User: The target is the CUB domain of a bone morphogenetic protein 1 homolog from Strongylocentrotus purpuratus: CGGHIERESGTLQSPNYPDDYHPSKECVWLITMPANYTVGLSFQSFEIERHETCIYDYVEVRDGHEDTSPLIGRYCGYFIPDDIKSTGNKMMVTFVSDGSVNKGGFSADFFK

The starting binder is a nanobody: QVQLQESGGGLVQAGGSLRLSCAASGRGFNLNTMGWFRQAPGKEREFVTAIRTSDGITNYADSVKGRFTISRDNAKNTAYLQMNSLKPEDTAVYYCAGRWGSLTTREDDFAYWGQGTQVTVSS

The two are predicted to dock like this:
Amino acid sequence: CGGHIERESGTLQSPNYPDDYHPSKECVWLITMPANYTVGLSFQSFEIERHETCIYDYVEVRDGHEDTSPLIGRYCGYFIPDDIKSTGNKMMVTFVSDGSVNKGGFSADFFK
Amino acid sequence: QVQLQESGGGLVQAGGSLRLSCAASGRGFNLNTMGWFRQAPGKEREFVTAIRTSDGITNYADSVKGRFTISRDNAKNTAYLQMNSLKPEDTAVYYCAGRWGSLTTREDDFAYWGQGTQVTVSS
């Protein structure tokens, strides 16, 4: 799972989607659109183990490709996050699962 | 978010039939699992049945096997519960439930719930 993506649209999904994700996964997607376009991200399904601060299982979205890029949001729980848009042509999406609970994961569409 | 709305409840005589509907609407209405729970007066809510929408695999509580059938119309985003050979013991409020994950019988695994529809089976 994860990798560099230079397509203008597509779908990101947790491993095993639509079945429950497994523990101890880390997927990093690095999305690059053509110059002068932003990256849109729209979740179609979302079920990740709940936590007050989302420190165990989560999806994290950053405005850029670096670990130091501005954080757009970190999400867990059972409700679909709002649509997301980067400020430039790059976005990083990270999925992390920890140790103990199986949930349905997520599916998200990216687009220019 | 997904919203679930039940319909089709009512009063029916023992031995009769009733069909409940649960319409899913709102963002993300294509849930991977939809199901039904029921709560009789003075009792805990219990699992009745569920269907996995991706492949149609079903699970039924032993008390309803052979009498109840769950189905789904993907075009209408609606799950149905056909209840046949009804008994007074089937009297309960029936709740539609949904989740993104796979089949389960545990109510705590379901994120989305309808308001409930009353089914009363008279002798």
């Amino acid at each position: 799972c994860g990798g560099h993506i230079e397509r203008e649209s597509g779908t990101l999904q947790s491993p095993n989607y639509p079945d429950d994700y497994h523990p101890s996964k880390e997927c990093v997607w690095l999305i690059t659109m053509p110059a002068n376009y932003t990256v849109g991200l729209s979740f179609q399904s979302f079920e990740i183990e709940r936590h007050e601060t989302c420190i165990y299982d989560y999806v994290e979205v950053r405005d850029g490709h670096e670990d130091t890029s501005p954080l757009i949001g970190r999400y867990c729980g059972y409700f679909i996050p709002d649509d997301i848009k980067s400020t430039g042509n790059k976005m990083m999406v990270t999925f992390v699962s920890d140790g103990s609970v199986n949930k349905g994961g997520f599916s998200a569409d990216f687009f220019k | 978010q997904v919203q679930l709305q039940e319909s089709g409840g009512g009063l029916v005589q023992a031995g009769g039939s009733l069909r409940l509907s649960c319409a899913a609407s709102g963002r993300g209405f294509n849930l991977n699992t939809m199901g039904w729970f029921r709560q009789a007066p003075g009792k805990e809510r219990e699992f009745v049945t569920a269907i996995r929408t991706s492949d149609g695999i079903t699970n039924y509580a032993d008390s309803v096997k052979g009498r109840f059938t769950i189905s789904r119309d993907n075009a209408k985003n609606t799950a149905y519960l056909q209840m046949n050979s009804l008994k007074p013991e089937d009297t309960a409020v029936y709740y539609c439930a949904g989740r993104w994950g796979s089949l389960t019988t545990r109510e705590d695994d379901f994120a989305y719930w309808g308001q409930g529809t009353q089914v009363t089976v008279s002798s």

Where do they meet?

Model: The site covers the target's strand from S42 to F46 and nearby loops, including Y17 to D20, E47, Y78 to D83 and N102 to G104. The nanobody reaches it through its N-terminus, CDR1 and CDR3. Numbering runs sequentially along each chain, without an antibody scheme. All structures and binding effects here are model predictions, with no measurement behind them.

User: What does R27I do to the nanobody?

Model: Predicted affinity falls. Binder R27, in CDR1, hydrogen-bonds to the backbone of target F43 and P81, lies against I80 and forms a salt bridge with D83. Isoleucine offers neither the charge nor the hydrogen bonds, which may explain why the variant has no reliable placement.

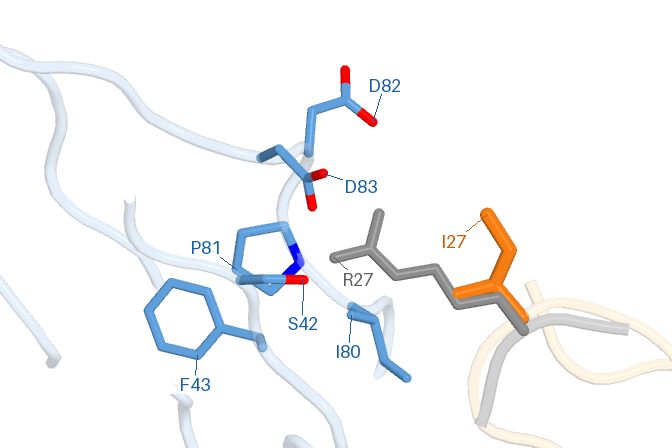
R27I near target F43, I80, P81 and D83, with the old side chain gray, the new one orange and target residues blue. Dashes in these pictures mark polar contacts in a single prediction; the description keeps to bonds found in a majority of the models.

User: What about G28Y+G101N?

Model: This is expected to be a weaker binder. Binder G28, in CDR1, grazes target Q44 and I80, while G101, in CDR3, hydrogen-bonds through its backbone to target E47. Replacing glycines could crowd the interface or restrict the loops, but the variant's position is too uncertain to tell.

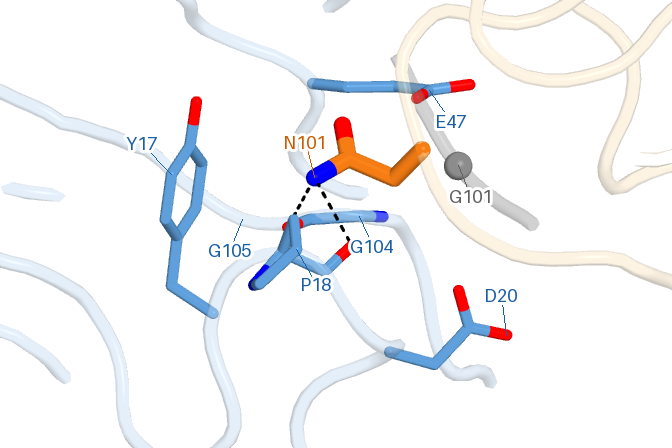
G101N beside target Y17, P18, D20 and E47.

User: And R27E+G28I+D109T+Y112W?

Model: The combination is predicted to be harmful, and its contacts cannot be trusted. R27E brings negative charge toward target D83, and G28I adds bulk next door. In CDR3, D109T removes the salt-bridge partner of target K103, and Y112W enlarges a ring that rests on target F79 and hydrogen-bonds to the Y78 backbone. Any of these could contribute.

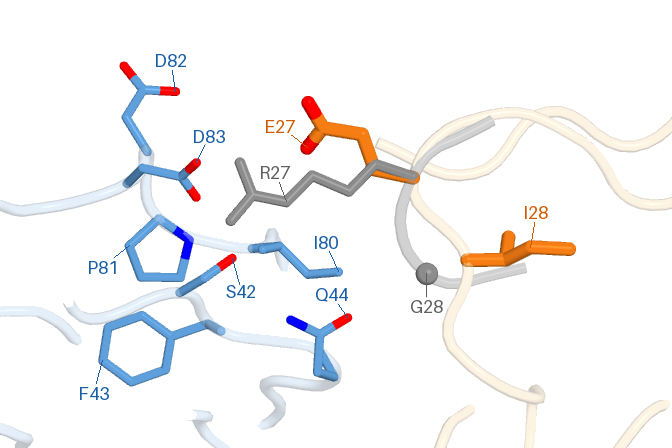
R27E+G28I laid onto the parent's pose, near target F43, Q44, I80 and D83.

User: How does W100Y+Y112E fare?

Model: Predicted affinity drops, with no dependable arrangement of the complex. Binder W100, in CDR3, lies across target S45, F46, E47 and I80 and hydrogen-bonds to the F46 backbone. Tyrosine changes that ring's shape and polarity, while glutamate at 112 removes the ring against target F79. Their effects cannot be separated.

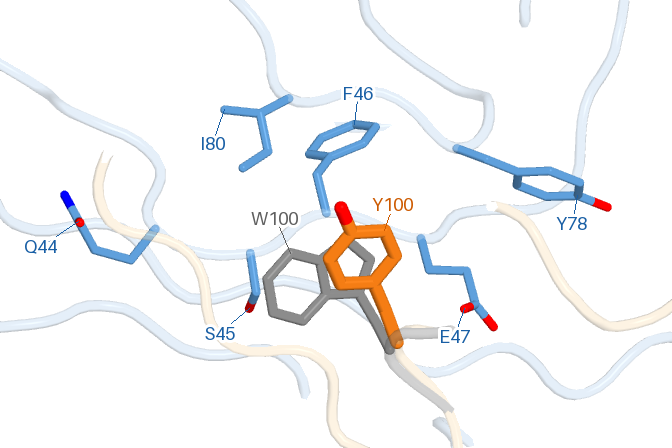
W100Y laid onto the parent's pose, near target S45, F46, E47 and I80.

User: What happens with F110W?

Model: It is predicted to be helpful and enters the parent sequence. Neither ring at this CDR3 position steadily touches the target, but contacts shift around it. Binder R99 gains a salt bridge with target D20 and no longer sits close to the like-charged K103. Binder D108 gains a backbone hydrogen bond to that lysine, and binder Y112 shifts its packing from target F79 to Y78. The larger ring may reposition the loop.

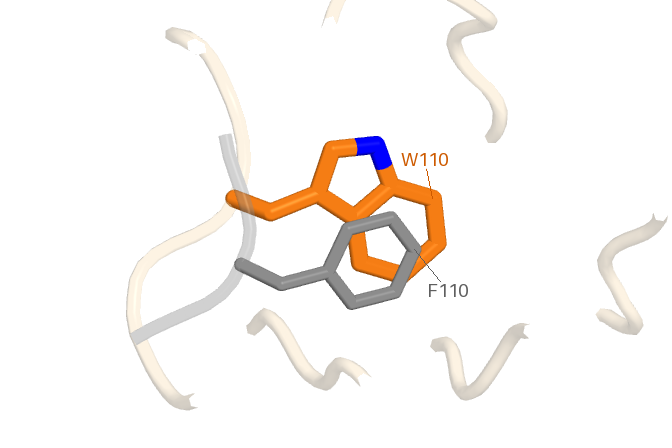
F110W, with no target residue close enough to draw.

User: What about G28A+F29S+W100H+E107P?

Model: This is expected to be a much weaker binder, with no clear docking position. Binder W100 now rests on target S45 and E47, and histidine offers a smaller, more polar surface there. Binder G28 only skims the target, and F29 in CDR1 and E107 in CDR3 make no lasting contact. W100H is a plausible cause, though it is not isolated.

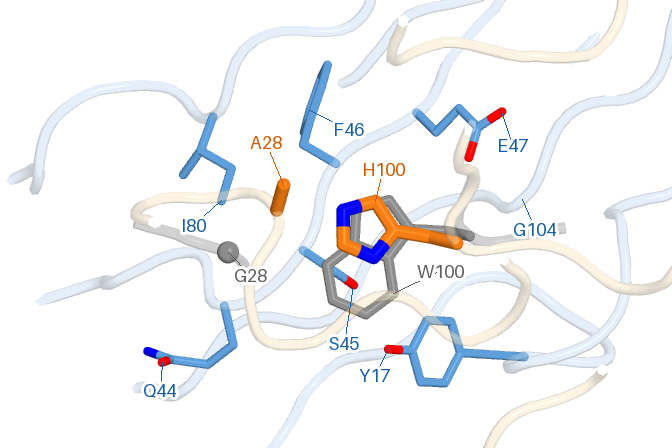
W100H+G28A near target Q44, S45, F46, E47 and I80.

User: And Y112G?

Model: Predicted affinity falls sharply. Binder Y112 packs against target Y78 and hydrogen-bonds to its backbone. Glycine removes the whole side chain and may loosen the end of CDR3. The variant cannot be placed reliably, suggesting that this side chain helps anchor the nanobody.

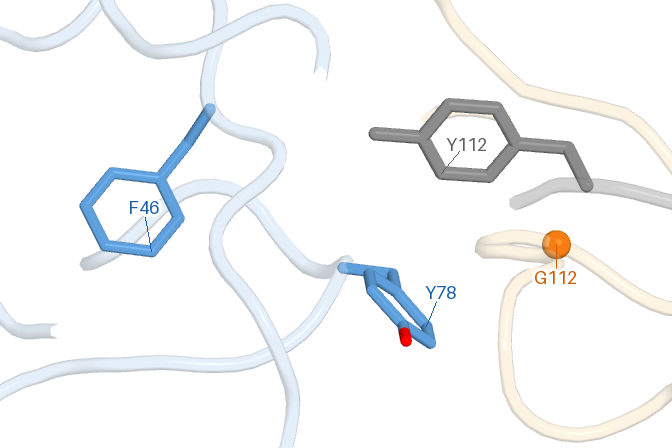
Y112G beside target F46 and Y78.

User: What does R99L+Y112K do?

Model: The pair is predicted to be very harmful, leaving the binding geometry unresolved. Binder R99, in CDR3, forms salt bridges with target D20 and E47 and hydrogen-bonds to the N102 backbone. Leucine can do none of this, and lysine at 112 lacks a flat face for target Y78. Either loss could matter.

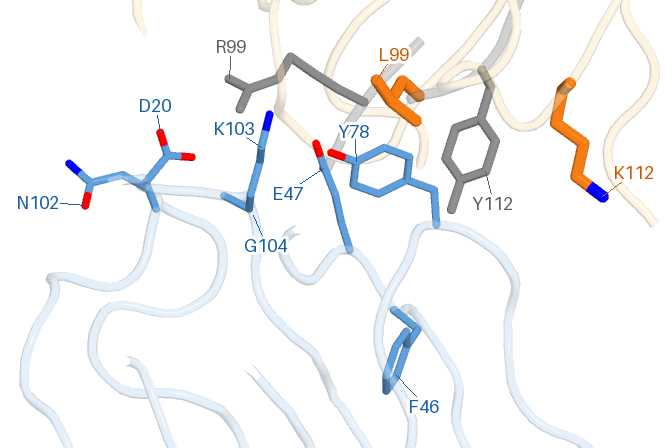
R99L+Y112K near target D20, E47, Y78 and N102.

User: How about R27I+N32W?

Model: A much weaker binder is expected, and no convincing complex emerges. R27I again removes the charge facing target D83. N32W puts a bulky ring in CDR1 where asparagine just brushes target P18. Since R27I alone is unfavorable in the starting design, tryptophan's share is unclear.

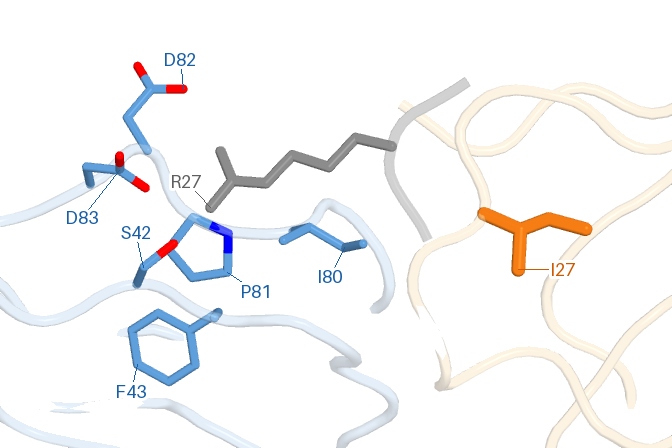
R27I laid onto the parent's pose, near target F43, I80, P81 and D83.

User: And R27E+R99Q?

Model: Predicted affinity falls steeply. Binder R27 pairs with target D83, and binder R99 with target D20 and E47. Reversing one charge and neutralizing the other probably suits this acidic surface poorly, although the variant's own contacts remain uncertain.

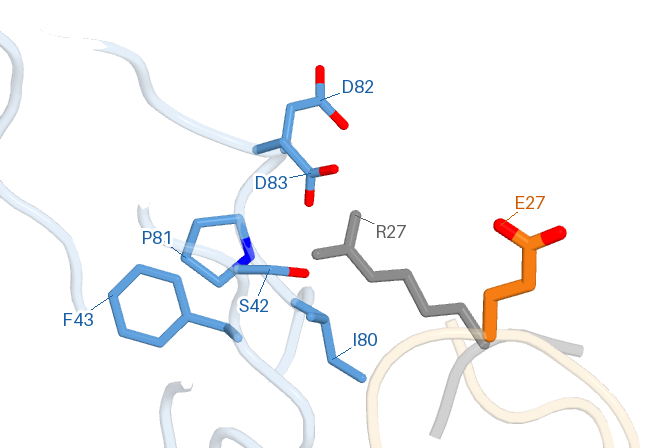
R27E laid onto the parent's pose, near target I80, D82 and D83.

User: What happens with W100F?

Model: Predicted affinity rises, and F100 joins the parent sequence. Like tryptophan, it lies against target S45 and E47 and keeps the backbone hydrogen bond to E47, but it also packs against F46 and I80. Binder D109 gains contact with target N102 as well. A compact, nonpolar ring seems to settle better against this strand.

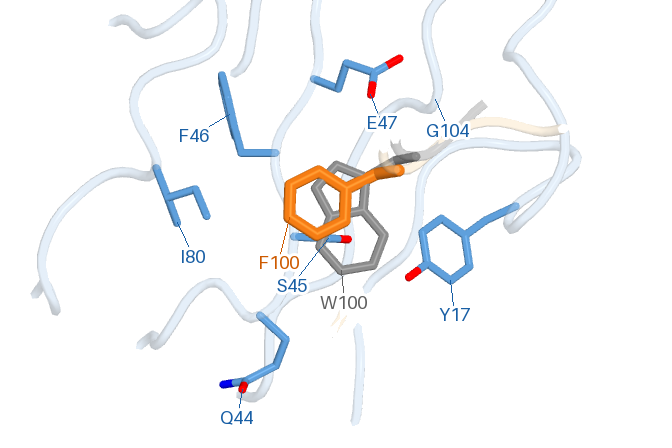
W100F near target S45, F46, E47 and I80.

User: What about N32H+E107P?

Model: This is expected to be a stronger binder, and both substitutions are carried forward. Where asparagine only grazes target P18, binder H32 packs against Y17 and P18 and hydrogen-bonds to Y17 and the P18 backbone. Binder position 107 still has no regular contact, and G101 loses its backbone hydrogen bond to target E47. Histidine's new contacts are the likelier explanation, but proline could contribute through loop shape.

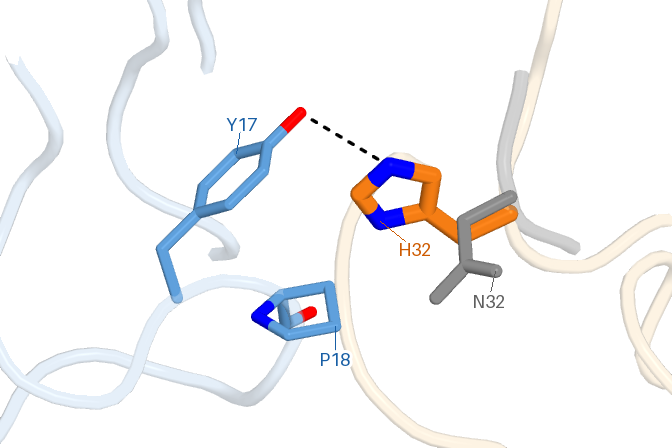
N32H beside target Y17 and P18.

User: And I57D?

Model: It is predicted to be harmless, with no clear benefit, so the parent sequence stays as it is. Neither residue at this CDR2 position engages the target consistently, which may be why the added charge matters so little.

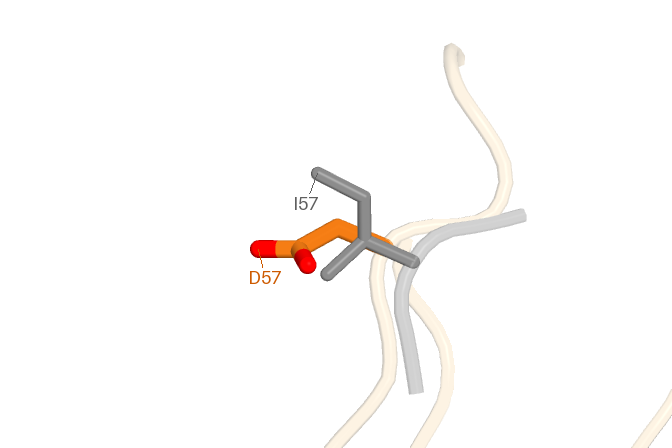
I57D, with no target residue close enough to draw.

User: How does H32N+T53I+S102R+D108E fare?

Model: Predicted affinity falls a long way. Binder N32 returns to skimming target P18, giving up histidine's packing and hydrogen bonds. In CDR3, binder R102 keeps its backbone bond to target D20 and packs there, but loses serine's hydrogen bond to D19. Binder E108 loses the backbone bond to target K103, and position 53 in CDR2 stays out of steady contact. Binder G101 regains its bond to target E47, apparently too little to compensate.

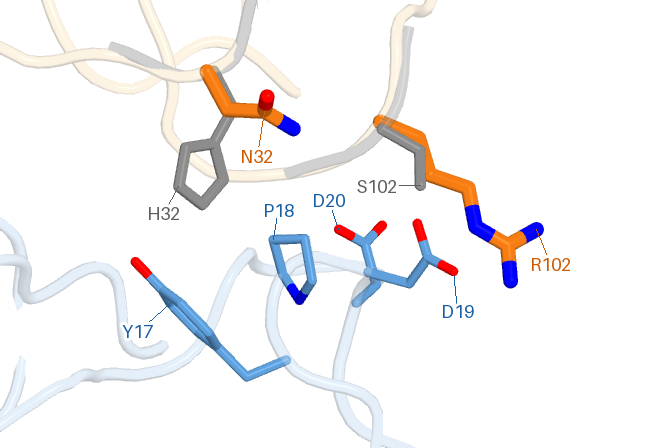
S102R+H32N near target Y17, P18, D19 and D20.

User: What does R27K+F29S+R106V+Y112F do?

Model: The set is predicted to be helpful and becomes part of the parent sequence. Binder K27 keeps the packing on target I80 and the salt bridge with D83, but lacks arginine's backbone partners and the salt bridge it makes with D82 in the parent. Binder F112 still rests on target Y78, without tyrosine's hydrogen bonds to the F46 and Y78 backbones. Binder positions 29 and 106, the latter in CDR3, have no stable contact before or after. These contacts do not explain the gain, and no single substitution can take credit.

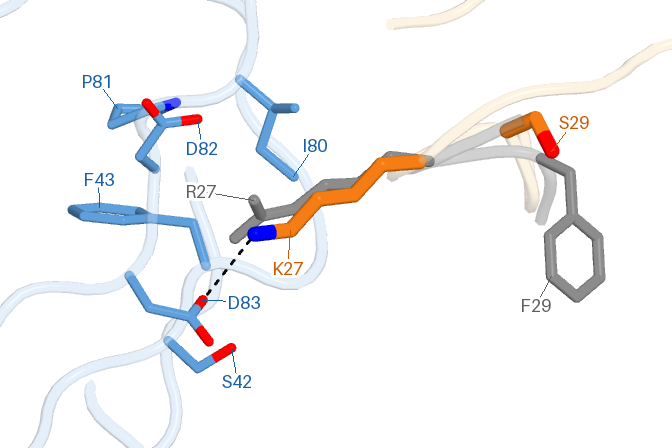
R27K+F29S near target F43, I80, D82 and D83.

User: What about G28M+H32M+R99G+G101A?

Model: This is expected to be a far weaker binder, with no trustworthy placement. H32M removes the ring that bonds to target Y17 and P18, and R99G removes the charge between target D20 and E47. The other substitutions add side chains at binder glycines lying close to the target, so crowding is possible too.

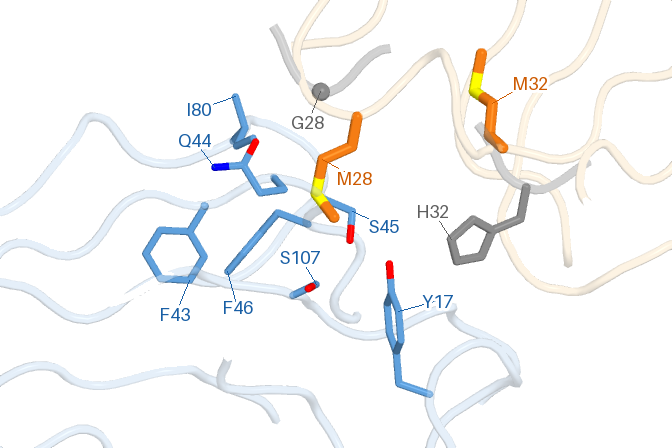
G28M+H32M laid onto the parent's pose, near target Y17, Q44, S45 and I80.

User: And H32L?

Model: Predicted affinity falls markedly. Leucine still packs against target Y17 and P18 but cannot hydrogen-bond to them. The decline comes even though binder K27 gains a bond to the target's P81 backbone and binder F100 picks up packing on target I80. This suggests that histidine's polar ring supplies something hydrophobic contact alone cannot.

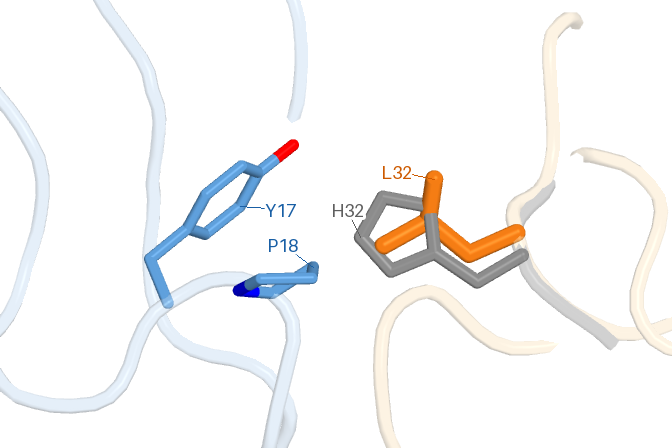
H32L beside target Y17 and P18.

User: What happens with F100L+G101D+S102V+F112M?

Model: It is predicted to be strongly harmful, and the variant's orientation is uncertain. The binder loses the rings lying against target S45 to E47 and against Y78. Valine cannot make serine's hydrogen bond to target D19, and G101D places an acid near target D20 and E47. Each is a plausible cost.

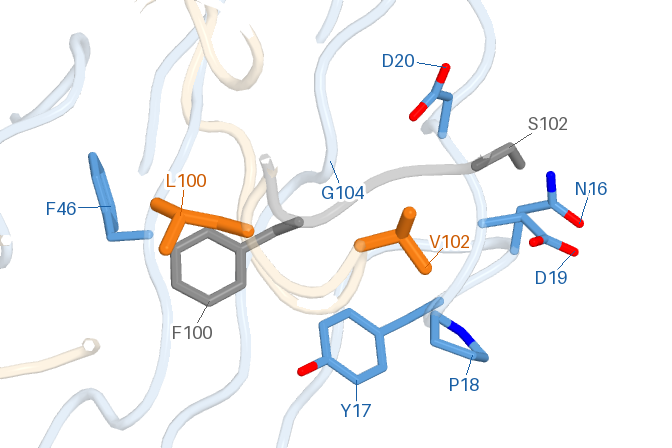
F100L+S102V laid onto the parent's pose, near target P18, D19, D20 and F46.

User: Which design comes out best overall?

Model: The one carrying R27K+F29S+N32H+W100F+R106V+E107P+F110W+Y112F. It is expected to be a much stronger binder than the start, and its interface is modelled with confidence.

Its sequence is: QVQLQESGGGLVQAGGSLRLSCAASGKGSNLHTMGWFRQAPGKEREFVTAIRTSDGITNYADSVKGRFTISRDNAKNTAYLQMNSLKPEDTAVYYCAGRFGSLTTVPDDWAFWGQGTQVTVSS

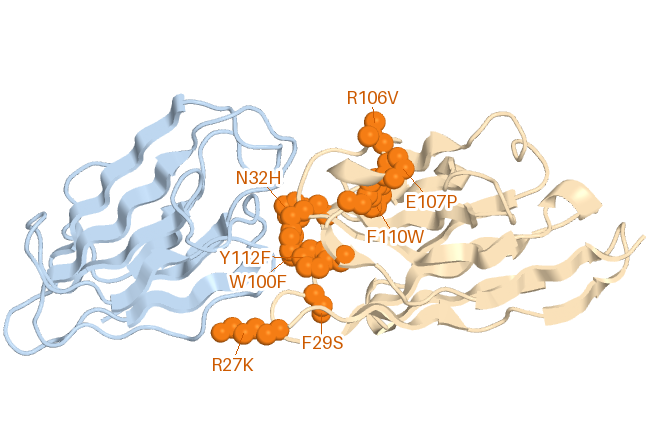
The whole final complex, with the target pale blue, the binder pale orange and side chains that differ from the start as orange spheres.

User: What does this target want from a binder?

Model: The predictions favor positive charges facing its acidic residues: lysine or arginine at binder position 27 for target D83, and arginine at 99 for target D20 and E47. They favor histidine at binder 32, combining packing with hydrogen bonds at target Y17 and P18. They also favor aromatic rings, with phenylalanine at binder 100 against target S45 to E47, and phenylalanine or tyrosine at 112 against target Y78. Tryptophan at binder 110 appears to help indirectly.

Supporting contacts come from binder Q1 at target F79 and I80, binder S102 at target D19 and D20, binder D108 and D109 at target K103 and N102, and binder A111 at target E47 and Y78.

Single substitutions argue against isoleucine at binder 27, leucine at 32 and glycine at 112. The predictions also disfavor an acid at 27, losing the charge at 99, other tested rings or leucine at 100, and replacing the glycines at 28 and 101, though that evidence comes only from combined substitutions.